# Redesigning a nanobody against the flavoprotein FprA

Target, type A flavoprotein FprA from Syntrophoarchaeum (possibly a single domain of it): MTKVLVVYYSRTKNTERMAEAIAEGVESAGSEAILKSVYSVNNDDVLAADAIIAGTPTQNKRVPSKMMSFINGLNDLELDGKLGASFGSYGWSGEAVGILNSELEKIGIKLAGKGLRIKRTPKDKDLDRCRELGRTVVEAAS

Starting binder, a nanobody of 113 residues: EVQLVESGGGVVQPGGSLRLSCVASRITVEDSGIAWYRQTPGNQRDWLATILLKDHTAYADSVKGRFTVSRDNAKNTVYLQMNSLRPEDTALYYCRDVDTTYWGQGTLVTVSS

Predicted complex (target, then binder):
């Protein structure tokens, strides 16, 4: 059975709501979703996952430092060839998702797309997109 | 809104080949994950193949070795090359941007002798 880690940083509920919807999509496709914040995720979660979906809001045009610390720690792990995607909410410009995507690719993770960015609070239509992202990752990891 | 238009379907004999096209608007296929599906009446859509960033690809076991997904960035188009077609490949074929819930009209492939 495919295992998908959905790991996120969220100060508000916006990115967390996206992460929850992505996990729902993973489960609806018949795979196990491991939903963790960056405060609770560990290396075993990462190593066990066939795919890694990482989410962050944009703060001051940057990836928040806690998410960057998590990503930097992945360099010590053998993750080449795992499937991945990025996501997040933003209020202004939304650069963090693109930066996160680039960092995952440098680690050797195969990316599903440019990253799913939602401006402001996710609406029902946005959450449907999150569910489809989860489903798509399961499909491509199978 | 993102739109993807499928074309290239038709009638072909077993063992034959077809190339399906997925022409995109309002997205750039180079930067997008694009997936192919097929559906028979009364059944759910079955995933077939996905082309990811940097042309990484994944295939369902039922089509691996027979189907190839590729993209032409200049034409903003994704292709599904289908070889060694079988009667069970008869279906309506769809492409989808992995980021969206949009479904086009699809393109019909019929494999019969």
């Amino acid at each position: 059975m495919t295992k998908v880690l959905v790991v996120y940083y969220s100060r508000t509920k916006n990115t967390e709501r996206m992460a929850e919807a992505i996990a729902e999509g993973v489960e609806s496709a018949g795979s196990e979703a491991i939903l963790k914040s960056v405060y609770s995720v560990n290396n075993d979660d990462v190593l066990a996952a066939d795919a890694i979906i990482a989410g962050t809001p944009t703060q001051n045009k940057r990836v928040p430092s806690k998410m960057m610390s998590f990503i930097n720690g992945l360099n010590d792990l053998e993750l080449d060839g795992k499937l991945g995607a990025s996501f997040g909410s933003y209020g202004w410009s939304g650069e963090a998702v693109g930066i996160l995507n680039s960092e995952l690719e440098k680690i050797g993770i195969k990316l599903a797309g440019k990253g799913l960015r939602i401006k402001r609070t996710p609406k029902d239509k946005d959450l449907d997109r999150c569910r489809e992202l989860g489903r798509t990752v399961v499909e491509a990891a199978s | 809104e993102v739109q993807l238009v499928e074309s290239g379907g038709g009638v072909v004999q077993p063992g034959g080949s077809l190339r399906l096209s997925c022409v995109a608007s309002r997205i750039t296929v180079e930067d997008s994950g694009i997936a192919w599906y097929r559906q028979t009446p009364g059944n759910q859509r079955d995933w077939l193949a996905t082309i990811l960033l940097k042309d990484h690809t994944a295939y369902a076991d039922s089509v691996k070795g027979r189907f190839t997904v590729s993209r032409d960035n200049a034409k903003n188009t994704v292709y599904l090359q289908m070889n060694s077609l079988r009667p069970e490949d008869t279906a309506l074929y769809y492409c989808r941007d992995v980021d969206t819930t949009y479904w086009g009209q699809g393109t019909l492939v019929t494999v019969s002798s």

The site ran along the target's loop from K110 to G115 and a helix carrying D128, R129, E132, T136, E139 and A140, with L83 and E105 nearby. In the starting design, the nanobody's CDR1 and CDR2 made backbone hydrogen bonds to the loop, while CDR3 and the framework residues Y37 and W47 lay against the helix. Residues are numbered sequentially along each chain, without an antibody numbering scheme.

All structures and shifts in binding described here came from computer modelling of the interface, and none was measured. Each step altered the best design up to that point, called the parent sequence, and was compared with it.

## Step 1. D99Q

D99, in the binder's CDR3, made a hydrogen bond through its backbone to the target's R129. Replacing it with glutamine was predicted to be highly damaging, and the parent sequence was kept. The variant could not be placed reliably on the target. Glutamine is longer and uncharged, so the lost charge may have mattered, although a backbone contact alone does not explain the result.

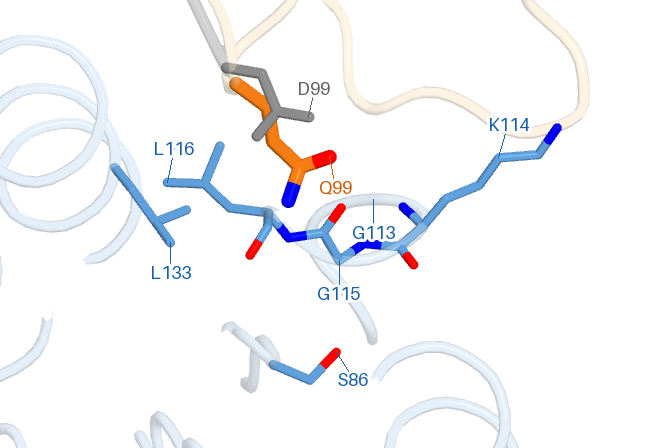
D99Q near the target's G113 to L116, with the old side chain in gray, the new one in orange and target residues in blue. Here and below, any dashes link polar atoms that lie close in one sampled model; the text follows the consensus of the predictions, so the two can differ.

## Step 2. D31T and H56E

The binder's D31 in CDR1 grazed the target's G113 and K114, and H56 in CDR2 rested against K110. With threonine and glutamate in their places, the design underperformed in silico and was set aside. E56 formed a salt bridge with K110, and T31 hardly reached K114. Elsewhere, the binder's L53 lost its backbone hydrogen bond to L111, and L52 left L83. These losses may have outweighed the new charge pair, but neither change could be blamed individually.

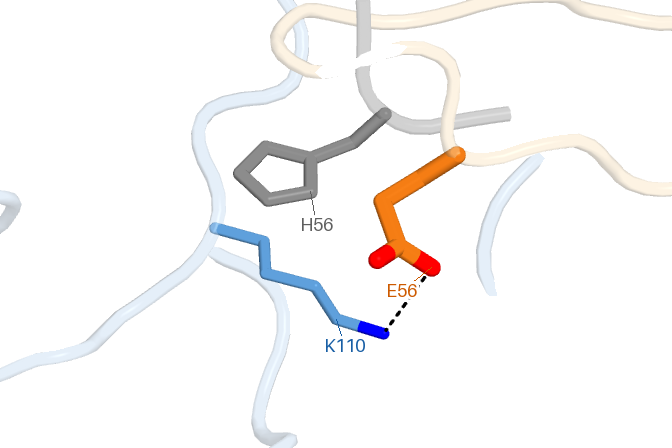
H56E beside the target's K110.

## Step 3. L52I and T101I

In CDR2, L52 packed against the target's L83, L111 and A112, while T101 in CDR3 lay on D128 and E132. Both became isoleucine. The variant was predicted to bind much better and became the parent sequence.

I52 contacted A112, and I101 contacted R129 and E132. The binder's D31 and S32 gained hydrogen bonds to K114, although L53 lost its backbone bond to L111. Isoleucine may suit the nonpolar stems of the target's charged side chains better than threonine does, but the credit belonged to the pair of changes.

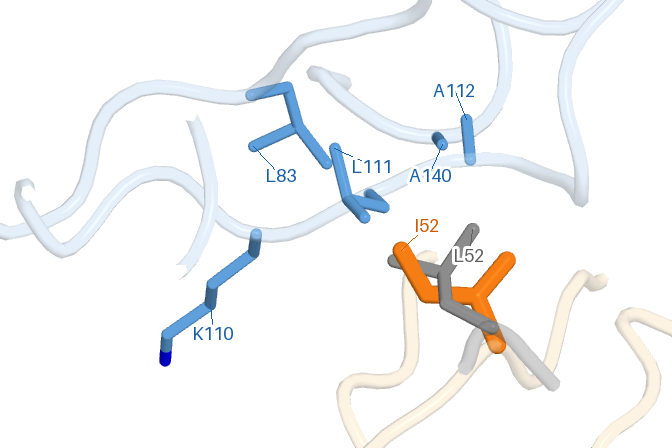
L52I among the target's L83, K110, L111, A112 and A140.

## Step 4. T50G and L53Y

Two CDR2 residues with only marginal contacts in this parent were changed together: T50, near the target's E139 and A140, and L53, near L111. The combination was predicted to be severely damaging and was dropped. No dependable model of the complex emerged. Glycine could have loosened CDR2, or the tyrosine ring could have crowded the target's loop, and this step could not separate the two.

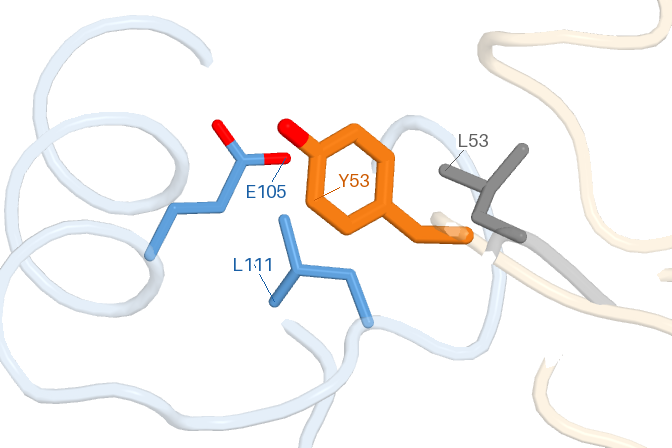
L53Y next to the target's E105 and L111.

## Step 5. D99E

The binder's D99 now lay against the target's G113 and K114, with a hydrogen bond to the K114 backbone and a salt bridge to its side chain. Lengthening it to glutamate was predicted to be advantageous, and the change was carried forward.

E99 gave up the salt bridge but packed against G113 and G115 and hydrogen-bonded to the backbone of both K114 and G115. The binder's G33 also regained its backbone bond to A112. The extra methylene probably let the carboxylate reach further along the loop. Glutamine, of similar length, had fared badly in an earlier parent, suggesting that charge mattered too.

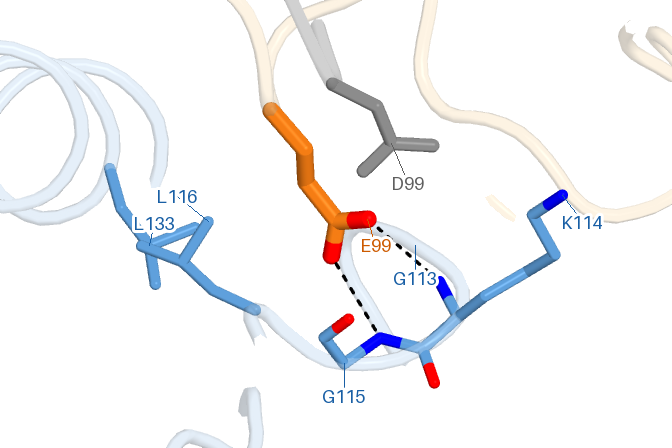
D99E alongside the target's G113, K114, G115, L116 and L133.

## Step 6. S32D

S32 in CDR1, which only brushed the target's A112 and K114, was changed to aspartate. The design was predicted to bind far worse, so serine stayed. D32 did form a salt bridge with K114, but the neighbouring D31 lost its packing against that lysine, and CDR2 lost contacts with E105 and L83. A larger, charged residue directly after the binder's E30 and D31 may have unsettled the loop.

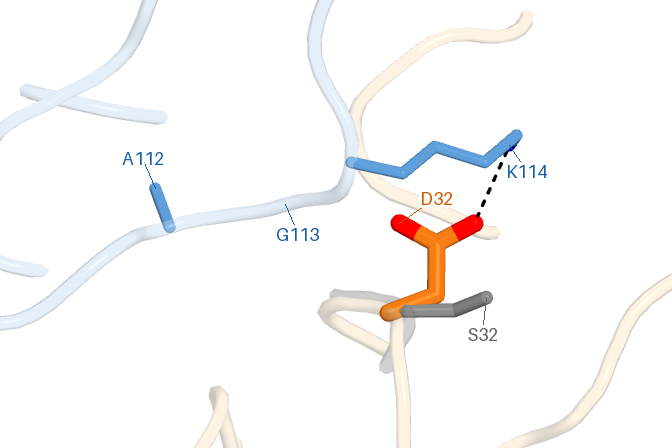
S32D near the target's A112, G113 and K114.

## Step 7. L53Y

Tyrosine was next introduced at position 53 on its own. In this parent, the binder's L53 made a backbone-to-backbone hydrogen bond with the target's L111 and packed against L111 and G113. The variant underperformed badly in silico and was discarded. It had no trustworthy docked arrangement, which suggested that a bulky ring fits poorly where the two backbones meet. Tyrosine alone might therefore have accounted for the result of step 4.

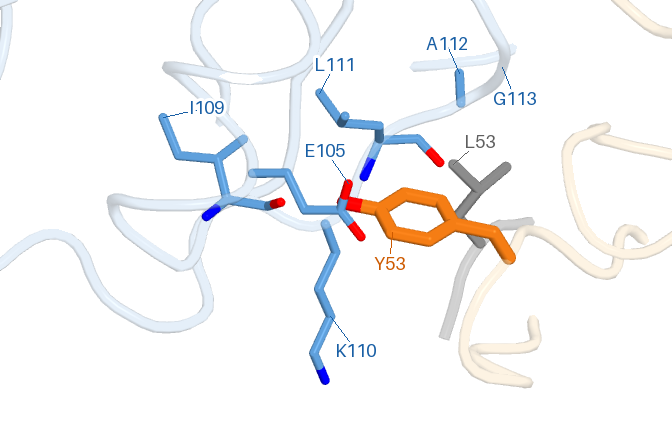
L53Y overlaid on the parent's pose, beside the target's E105 and I109 to G113.

## Step 8. H56I

The binder's H56 packed against the target's L83 and K110 and hydrogen-bonded to the backbone of A140. A change to isoleucine was predicted to be strongly damaging, and histidine was retained. I56 kept only the contact with K110, while the binder's K54 and I101 lost packing against E105 and K125, respectively. Isoleucine has neither a flat ring nor a polar side-chain group, and the position probably benefited from one or both.

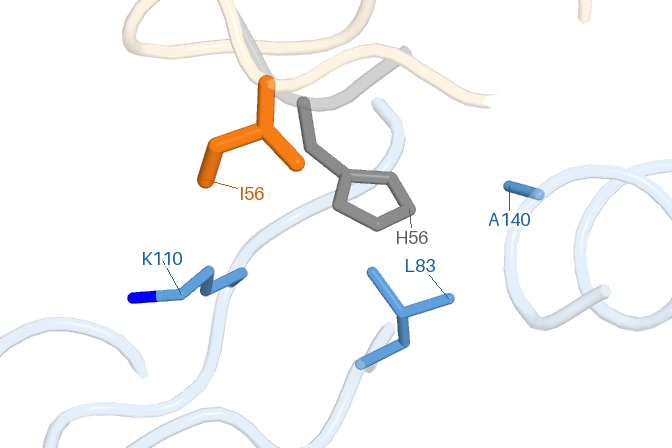
H56I with the target's L83, K110 and A140.

## Step 9. R96K

R96 in CDR3 formed a salt bridge with the target's E132. Its lysine counterpart outperformed it in silico and was adopted as the parent sequence.

K96 preserved the salt bridge and added packing against E132, despite lying near the target's positively charged R135. The binder's Y37 regained its hydrogen bond to E139, and T50 settled against A140. The slimmer side chain may have let this face sit better on the helix. H56 lost its contacts with L83 and A140, so those were evidently not indispensable.

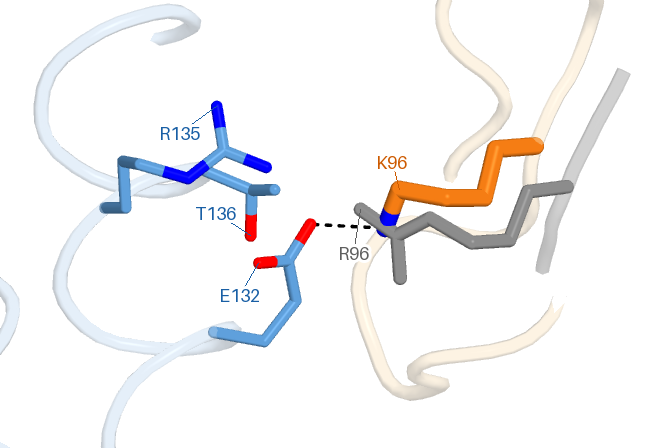
R96K facing the target's E132, R135 and T136.

## Step 10. A58L

A58 in CDR2 rested on the target's A140. Enlarging it to leucine was predicted to be tolerated, with no clear gain, and the parent sequence stood. L58 touched the same alanine, while the binder's T50 lost its contact there. The extra bulk apparently found no new surface to cover.

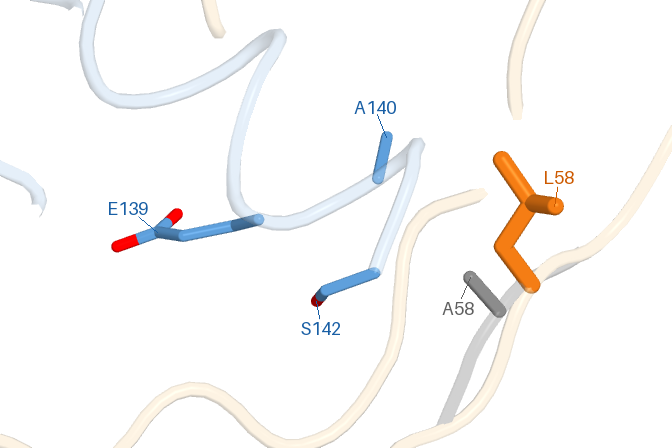
A58L near the target's E139, A140 and S142.

## Step 11. T50N and L53F

The binder's T50 now packed against the target's A140, and L53 still lay along L111 and G113 with its backbone bond intact. With asparagine and phenylalanine at these positions, the design was predicted to bind much worse and was not kept. The modelling gave no convincing complex. This agreed with a poor fit for aromatic rings at position 53, although T50N could also have contributed.

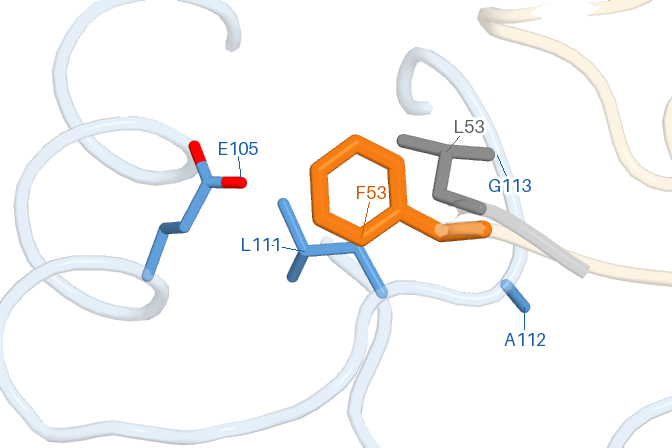
L53F beside the target's E105, L111, A112 and G113.

## Step 12. S32R and I52R

S32 made only a glancing contact with the target's A112, whereas the binder's I52 nestled among L83, K110, L111 and A112. Changing both to arginine was predicted to be very damaging, leaving the parent sequence in place. The binder's position on the target became uncertain. R52 would have pushed a charge into a largely nonpolar patch, and R32 would have added bulk near the target's positive K114. Either could have been responsible.

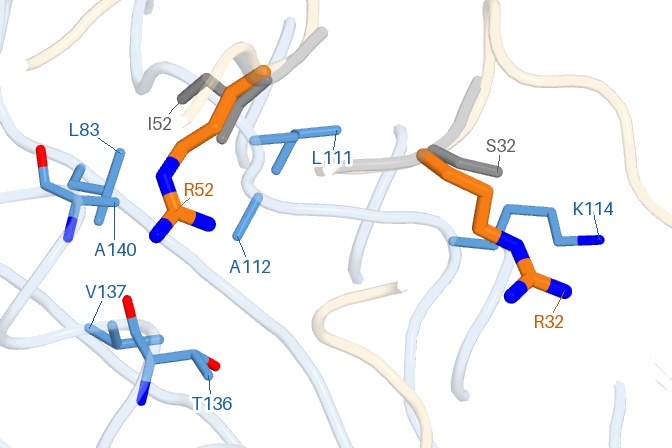
I52R and S32R overlaid on the parent's pose, near the target's L83, L111, A112, K114, T136 and A140.

## Step 13. Y102Q

Y102, at the end of CDR3, scarcely reached the target's K125. Glutamine performed about equally in silico and was not carried forward. Q102 made no consistent contact with the target, suggesting that this position contributed little to the interface.

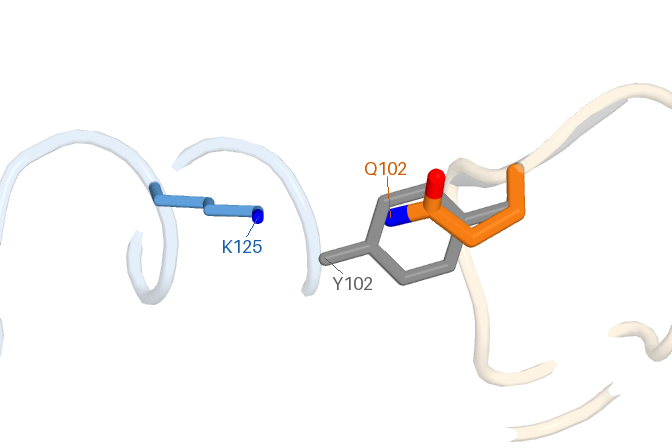
Y102Q near the target's K125.

## Step 14. L53K

The binder's L53, with its backbone bond to L111 and packing against L111 and G113, was changed to lysine. Predicted binding was essentially unchanged, so leucine remained. K53 kept both interactions with L111, lost G113 and formed a salt bridge with the target's E105. A flexible chain seemed to fit where rings had not, but the added charge pair brought no net benefit.

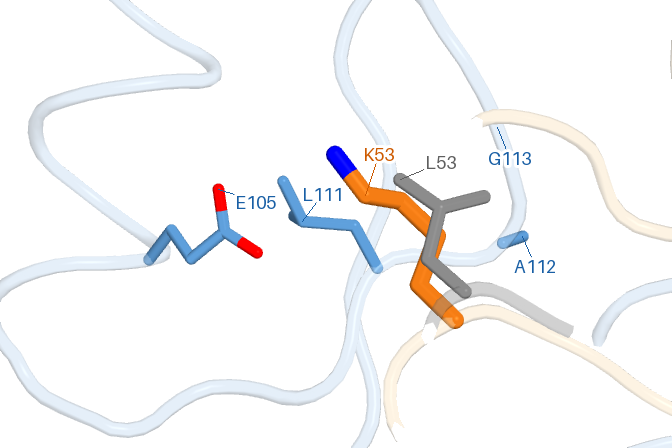
L53K with the target's E105, L111, A112 and G113.

## Step 15. L53I

The same leucine, lying against the target's L111 and G113, was changed to its isomer isoleucine. This was predicted to be tolerated without improving on the parent sequence, which was kept. I53 reproduced the packing and the backbone bond. The position probably depended more on backbone pairing than on a particular aliphatic shape.

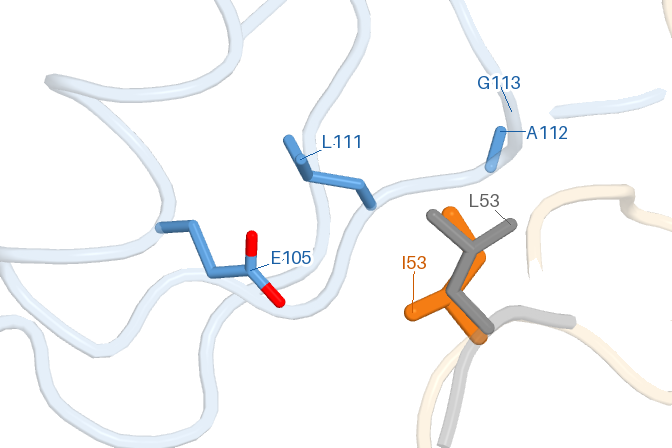
L53I beside the target's E105, L111, A112 and G113.

## Step 16. V98A

V98 in CDR3 spanned the target's loop and helix, packing against A112 and T136 and making a backbone hydrogen bond to T136. Trimmed to alanine, it underperformed by a wide margin in silico, and valine stayed. A98 kept only its packing against T136. The adjacent E99 also lost its hydrogen bonds to the K114 and G115 backbone, so valine probably both filled space and held its neighbour in position.

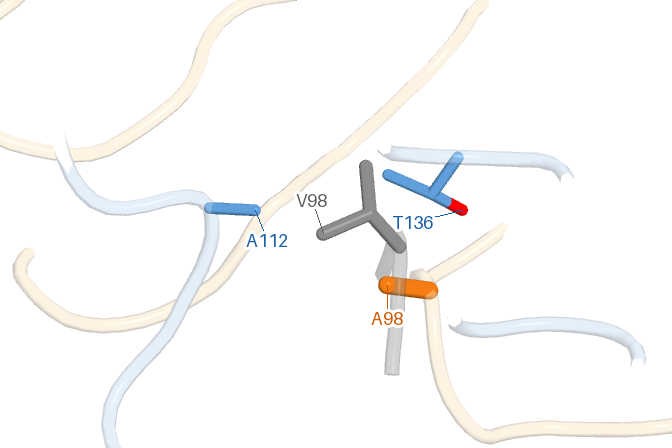
V98A between the target's A112 and T136.

## The resulting design

The best design was the one from step 9, carrying L52I, R96K, D99E and T101I. It was predicted to bind far better than the starting nanobody, with a confidently modelled interface.

Final sequence: EVQLVESGGGVVQPGGSLRLSCVASRITVEDSGIAWYRQTPGNQRDWLATIILKDHTAYADSVKGRFTVSRDNAKNTVYLQMNSLRPEDTALYYCKDVETIYWGQGTLVTVSS

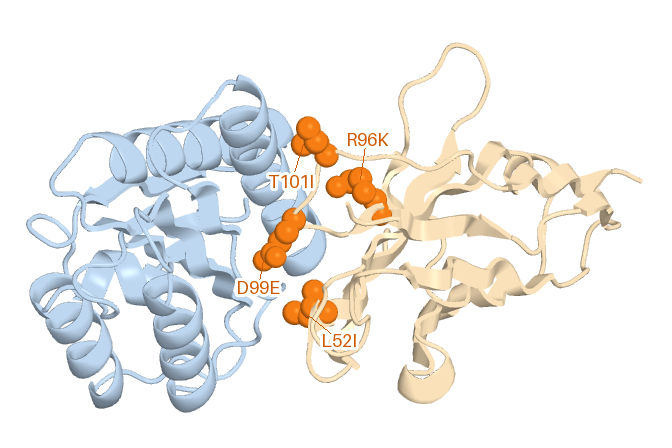
The final complex, with the target in pale blue, the binder in pale orange and side chains that differ from the start as orange spheres.

## What this target wants from a binder

Along the target's loop, the predictions favored backbone pairing from the binder's G33 and L53 to A112 and L111, and a glutamate at position 99 reaching the backbone of K114 and G115. They favored aliphatic side chains at position 52, against L83 and L111, and at 98, between A112 and T136. On the helix, they favored lysine at 96 opposite E132 and isoleucine at 101, though the latter was tested only together with I52. The binder's Y37 on E139 and K54 on E105 completed the modelled interface but were never varied.

Histidine at 56 and a small, neutral serine at 32 were best left alone, while positions 58 and 102 offered some latitude. The predictions argued against aromatic rings at 53, glutamine at 99, alanine at 98 and paired arginines at 32 and 52. New salt bridges from positions 32, 53 and 56 never came with better predicted binding, so the modelling favored a close fit to the target's backbone over extra charge pairs.